Biochemist: How does a binder grip a surface crowded with arginines and lysines, where oily side chains are interspersed with polar ones? That is the problem posed by ribosomal protein uS15 from Pyrococcus abyssi.

The target sequence: MARMHARKRGKSGSKRPPRTAPPIWLEYTVEDIENLVVKLRKEGYSTAMIGTILRDQYGIPTVKLFRDPDNPNRKLTITRILEKHGLAPEIPEDLMFLIKRAVNLRKHLEQHPKDLHSMRGLQLIESKIRRLVKYYKRKGKLPKDWRYDPEQAKLLVR

The starting minibinder: EVKEIFFYAKHDGIDYYLYLWWDDDDNIWSLSVYSSNGVEYYKIDADGDYEKALEKAKELLKEKYGIEWEDVKILEEIQ

Structural biologist: The binder lays its strands and loops against a mostly helical site. Every structure and outcome here is computed by comparing models, not measured.

Biochemist: Suppose we change binder aspartate 15, which rests against target Leu116, to asparagine. Is the binder poorer?

Structural biologist: No, it is predicted to be about as good. Asparagine keeps that contact, so the charge seems dispensable. The start remains our working design.

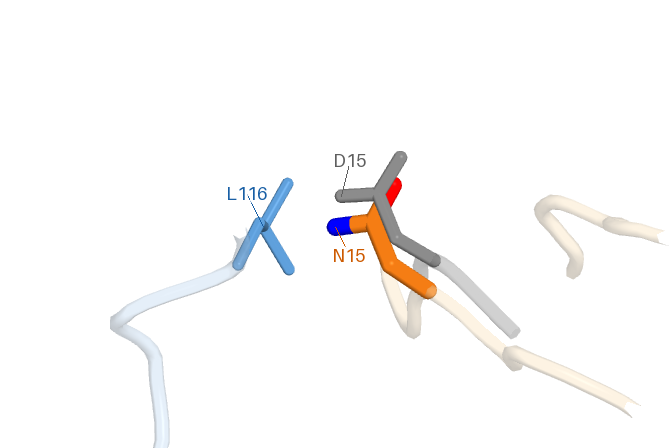
Aspartate 15 to asparagine beside target Leu116, with the old side chain gray, the new one orange and target residues blue. In every panel, a dashed line is a polar contact in that particular model; the discussion ignores those that don't recur across predictions.

Biochemist: Next come phenylalanine 6 to glutamate, tyrosine 17 to leucine and leucine 18 to phenylalanine. The old residues respectively cover target Gln123, Leu124 and Ser127, touch Met119 and Arg120, and bond to Gln123 through the backbone. Stronger, weaker or unchanged?

Structural biologist: Far weaker in the prediction, so none is kept. Binder Glu6 pairs with target Arg120, Leu17 adds target Leu116, and the backbone bond disappears. Lost aromatic packing may matter, but no replacement is isolated.

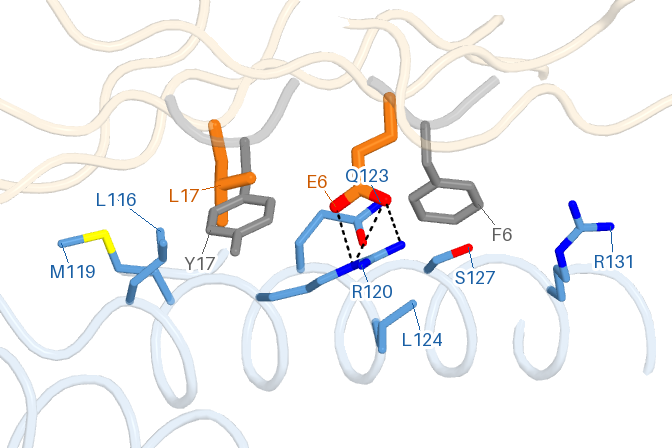
Tyrosine 17 to leucine and phenylalanine 6 to glutamate, near target Leu116, Arg120 and Gln123.

Biochemist: What affinity change is expected from leucine 18 to threonine, at that backbone hydrogen bond?

Structural biologist: None to speak of, so leucine stays. The bond to target Gln123 survives, presumably because it uses no binder side-chain atoms.

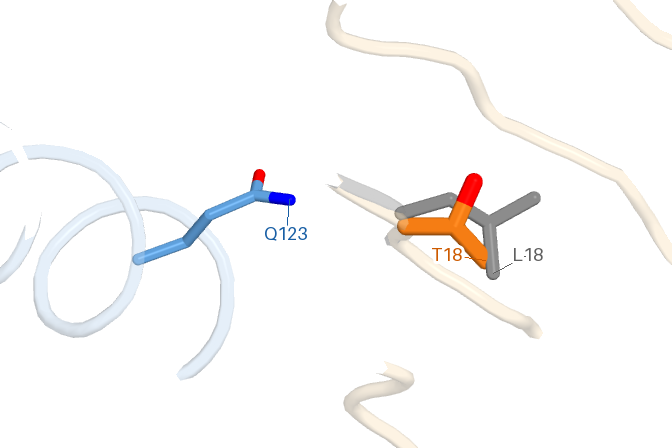
Leucine 18 to threonine beside target Gln123.

Biochemist: Binder Tyr41 hydrogen-bonds to target Arg106 and Glu126 and touches Pro150. Changing tyrosine 41 to glutamate would impair recognition. True?

Structural biologist: Not true; predicted recognition improves, and we keep it. Glutamate forms a salt bridge with target Arg130, and its negative charge probably suits this basic surface.

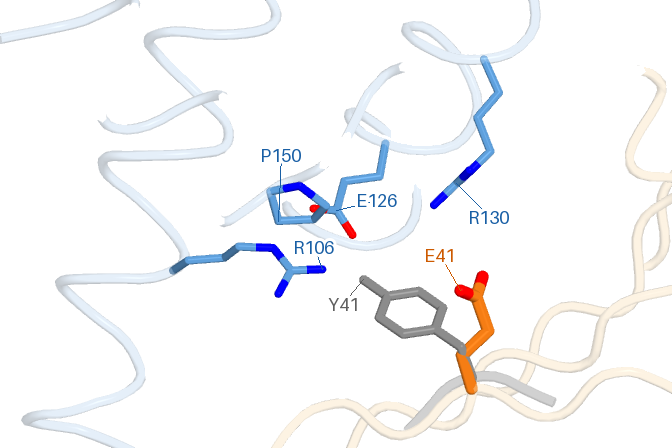
Tyrosine 41 to glutamate among target Arg106, Glu126, Arg130 and Pro150.

Biochemist: My colleague thinks tyrosine 17 to leucine alone, against target Met119 and Arg120, weakens binding. Do you agree?

Structural biologist: Yes, though the predicted loss is slight. Leucine holds both contacts and adds target Leu116, so the contacts don't explain the dip. Tyrosine stays.

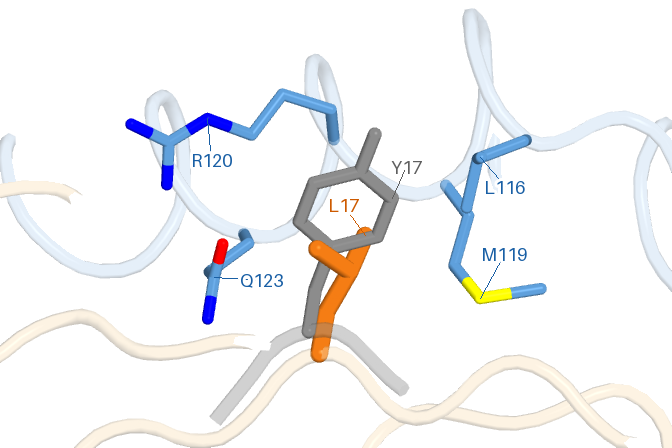
Tyrosine 17 to leucine near target Leu116, Met119 and Arg120.

Biochemist: Classify leucine 18 to phenylalanine alone, where the backbone meets target Gln123: enhancing, neutral or detrimental?

Structural biologist: Enhancing, as modelled, and it joins the working design. The contact remains the same backbone bond. The ring might steady the strand, but that is conjecture.

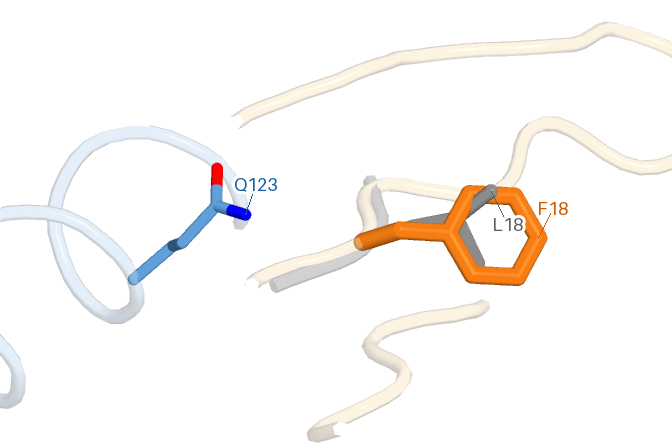
Leucine 18 to phenylalanine beside target Gln123.

Biochemist: Suppose we then take phenylalanine 18 to isoleucine, at that same bond. A poorer binder?

Structural biologist: Yes, poorer by prediction, so phenylalanine stays. The bond persists and contacts even appear elsewhere, leaving the loss unexplained. Being hydrophobic is apparently not enough here.

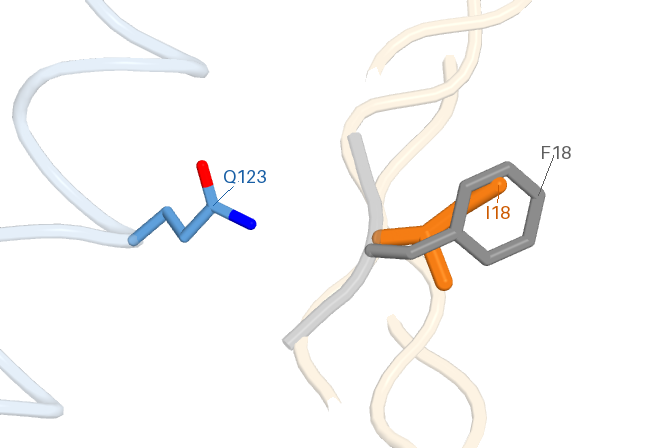
Phenylalanine 18 to isoleucine beside target Gln123.

Biochemist: With binder Phe18 in place, sort tyrosine 17 to leucine, again starting against target Met119 and Arg120: stronger, weaker or no change?

Structural biologist: No predicted change, and it isn't adopted. Leucine again reaches target Leu116, while binder Glu76 pairs with target Arg120. This patch seems not to require a ring.

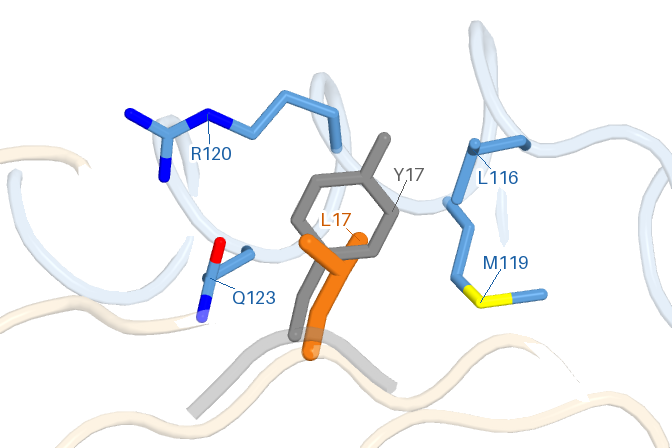
Tyrosine 17 to leucine with target Leu116, Met119, Arg120 and Gln123.

Biochemist: What should phenylalanine 18 to threonine do to affinity, given that only its backbone engages target Gln123?

Structural biologist: A decrease is expected, so we pass over it. The bond holds, though binder Leu75 leaves target Arg120. Phenylalanine's advantage over leucine, isoleucine and threonine looks indirect.

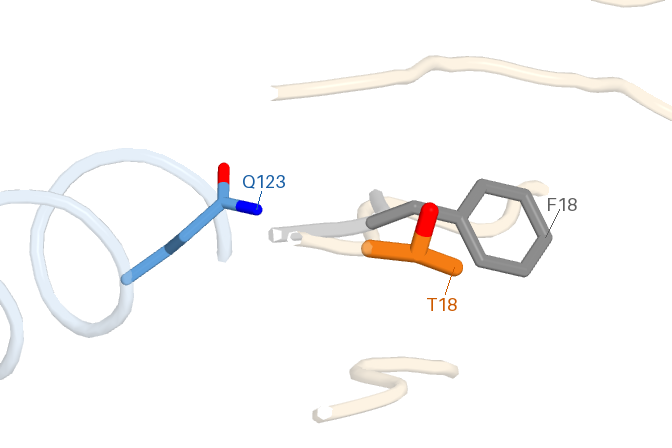
Phenylalanine 18 to threonine beside target Gln123.

Biochemist: Binder Tyr19 lies against target Gln123 and Ser127. Tyrosine 19 to isoleucine would impair recognition. True?

Structural biologist: Not true; modelled recognition stays steady, and the working design stands. Isoleucine only grazes those residues and target Arg130, suggesting the large ring is dispensable, although shifting salt bridges complicate that reading.

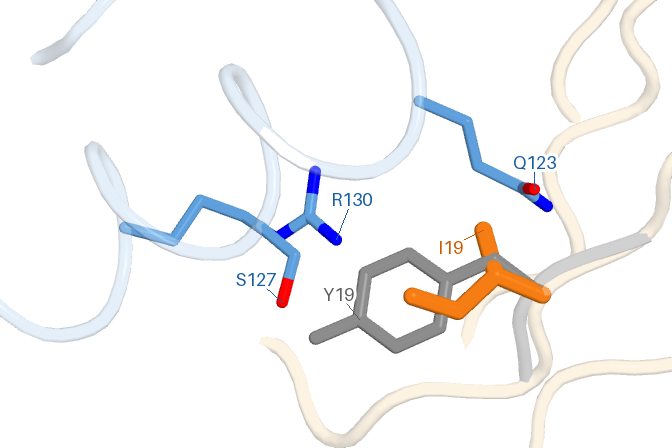
Tyrosine 19 to isoleucine near target Gln123, Ser127 and Arg130, with the old binder overlaid on the new pose.

Biochemist: Binder Tyr34 nestles against target Met119, Leu122 and Gln123 and hydrogen-bonds to Glu126. My colleague expects tyrosine 34 to leucine to bind more poorly. Your opinion?

Structural biologist: The prediction agrees, by a large margin, so tyrosine stays. Leucine loses target Leu122 and Glu126, and binder Phe18 loses its backbone bond. Tyrosine probably fits because it offers both a broad nonpolar face and a hydroxyl.

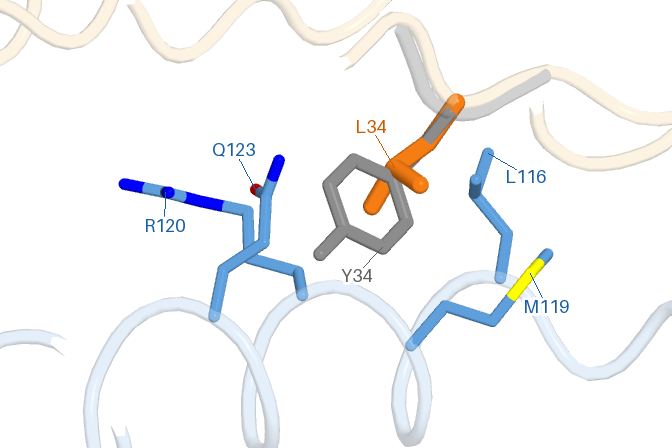
Tyrosine 34 to leucine near target Met119 and Gln123, with the old binder overlaid on the new pose.

Biochemist: Classify this step: phenylalanine 6 to histidine, aspartate 15 to asparagine and serine 32 to asparagine. The phenylalanine covers target Gln123, Leu124 and Ser127, the aspartate touches Leu116, and the serine has no lasting partner.

Structural biologist: Strongly detrimental in the model, and not kept. Histidine hydrogen-bonds to target Arg120 and Ser127, binder Asn32 brushes target Arg130, and binder Asp25 loses target Arg147. The replacement at 15 is neutral in an earlier setting, but blame here can't be assigned.

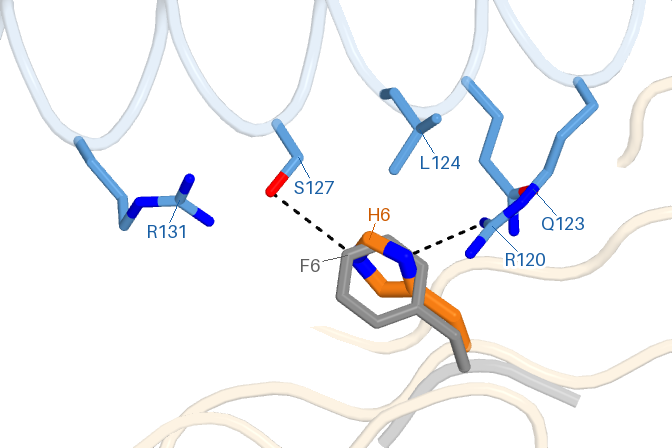
Phenylalanine 6 to histidine near target Arg120, Gln123 and Ser127.

Biochemist: Suppose we combine phenylalanine 7 to methionine, tyrosine 17 to leucine and glutamate 41 to tyrosine. The first has no steady contact, the second touches target Met119 and Arg120, and the third pairs with Arg130. Poorer?

Structural biologist: Yes, predicted poorer, so we set it aside. Methionine gains no partner, leucine adds target Leu116, and tyrosine trades the salt bridge for a hydrogen bond to target Arg106. Undoing the earlier gain at 41 plausibly contributes.

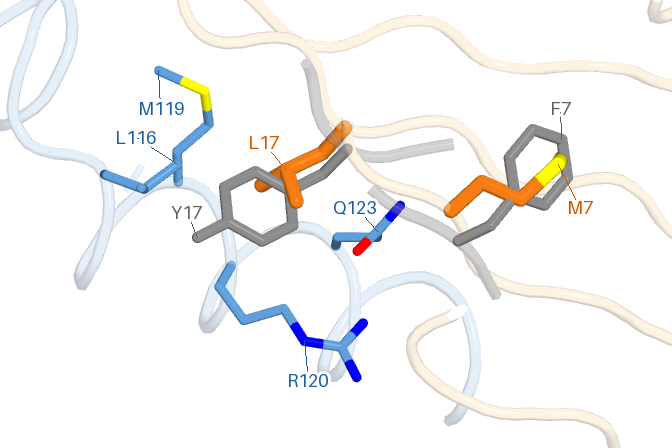
Tyrosine 17 to leucine and phenylalanine 7 to methionine, with target Leu116, Met119 and Arg120.

Biochemist: Now sort phenylalanine 6 to tyrosine, serine 36 to phenylalanine and valine 39 to aspartate, together. The old residues touch the target's Gln123 patch, Pro113 and Arg106, respectively. Stronger, weaker or unchanged?

Structural biologist: Computed to be far weaker, and dropped. The binder finds no reliable placement, so I can't name new contacts or a cause.

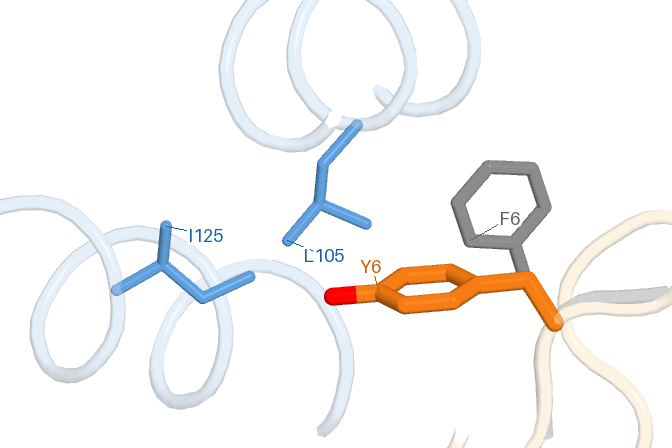
Phenylalanine 6 to tyrosine with target Leu105 and Ile125, the old binder overlaid on the new pose.

Biochemist: Binder Asp25, in a loop, forms salt bridges with target Lys137 and Arg147. How should aspartate 25 to tyrosine change affinity?

Structural biologist: A decrease is predicted, so aspartate stays. Tyrosine leans on target Asp145 and Arg147, but both bridges vanish, as does binder Asp24's bridge to target Lys134. Packing apparently can't substitute for charge here.

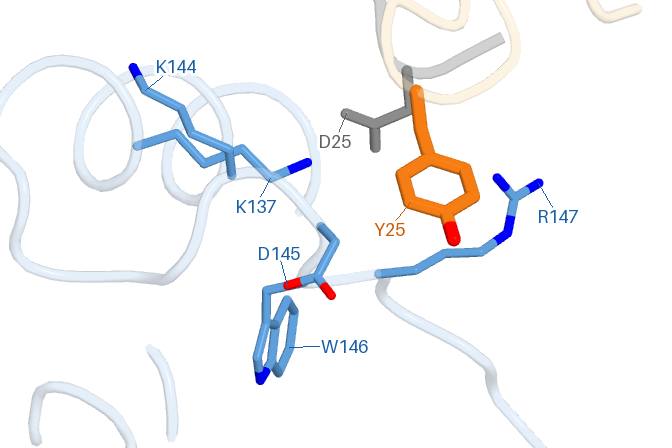
Aspartate 25 to tyrosine near target Lys137, Asp145 and Arg147.

Biochemist: Phenylalanine 6 to glycine, over target Gln123, Leu124 and Ser127, would impair recognition. True?

Structural biologist: True in the prediction, so it isn't kept. Glycine scarcely reaches Gln123, probably leaving bare the helix surface that a ring covers.

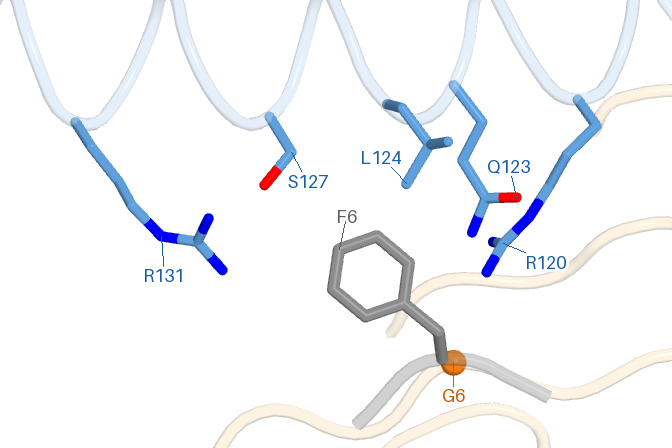
Phenylalanine 6 to glycine near target Gln123, Leu124 and Ser127.

Biochemist: Take phenylalanine 6 to histidine, tyrosine 17 to leucine and tyrosine 19 to threonine. Between them, those rings cover target Met119, Arg120, Gln123, Leu124 and Ser127. My colleague expects poorer binding. Do you?

Structural biologist: No, predicted binding is stronger, and all three enter the working design. Histidine hydrogen-bonds to target Arg120 while touching Gln123, leucine adds Leu116, and threonine hydrogen-bonds to Gln123. Binder Glu4 takes over target Arg130 from binder Glu41. Better polar matching may help, but the credit belongs to the combination.

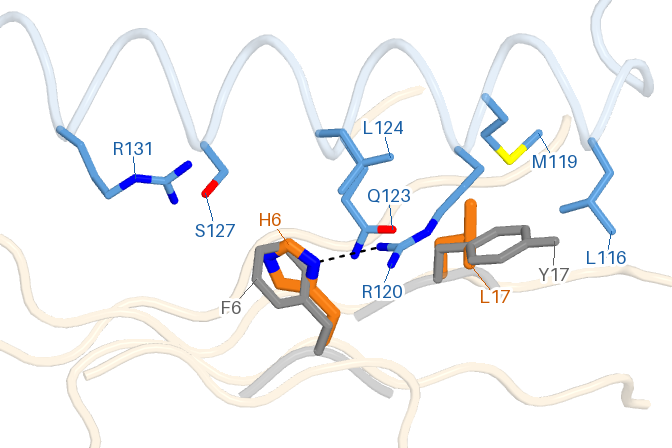
Phenylalanine 6 to histidine and tyrosine 17 to leucine, near target Leu116, Arg120 and Gln123.

Biochemist: Classify phenylalanine 18 to methionine, threonine 19 to tyrosine and asparagine 27 to glutamate, together. The first two bond to target Gln123; the third has no stable contact.

Structural biologist: Strongly detrimental, as predicted, and not kept. Methionine retains the backbone bond, tyrosine touches target Gln123 and bonds to Arg130, and glutamate finds no partner. Binder His6 loses target Gln123, and binder Glu4 shifts to target Arg131. Losing Phe18 or crowding position 19 could contribute.

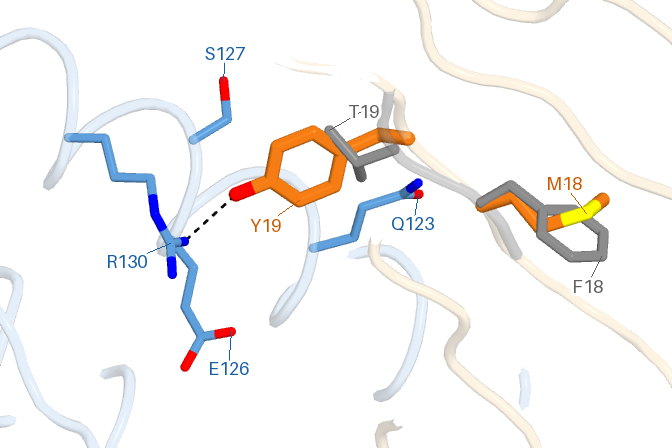
Threonine 19 to tyrosine and phenylalanine 18 to methionine, near target Gln123 and Arg130.

Biochemist: Which design comes out best?

Structural biologist: The one carrying His6, Leu17, Phe18, Thr19 and Glu41. It is predicted to bind far better than the start, with a confidently modelled interface.

Its sequence: EVKEIHFYAKHDGIDYLFTLWWDDDDNIWSLSVYSSNGVEEYKIDADGDYEKALEKAKELLKEKYGIEWEDVKILEEIQ

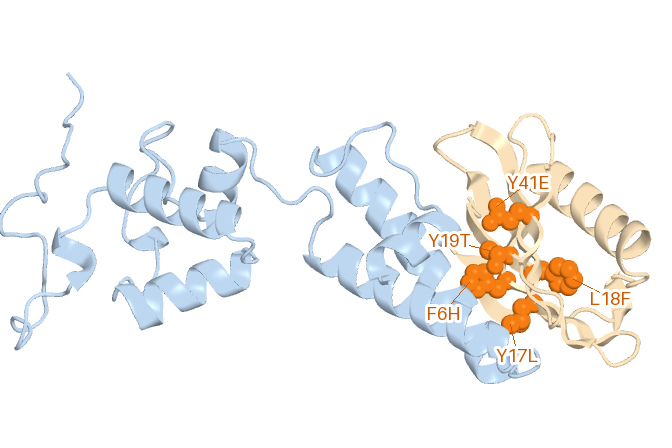
The final complex, with the target pale blue, the binder pale orange and side chains that differ from the start as orange spheres.

Biochemist: So what does this target want?

Structural biologist: The predictions favor a packed center with acidic surroundings. Binder Tyr34 supplies a ring and hydroxyl for target Met119, Leu122 and Glu126. Position 18 bonds to target Gln123 through its backbone and does best with phenylalanine among the residues tried, while 17 accepts leucine or tyrosine. Position 6 favors a ring over target Gln123: phenylalanine, or histidine when accompanied by binder Leu17 and the small, polar Thr19.

Around that center, they favor acids at binder positions 24 to 26 for target Lys134, Lys137 and Arg147, and a glutamate within reach of target Arg130. They argue against leucine at 34, glycine at 6, trading the charge at 25 for bulk, and assuming that a replacement behaves alike in every combination.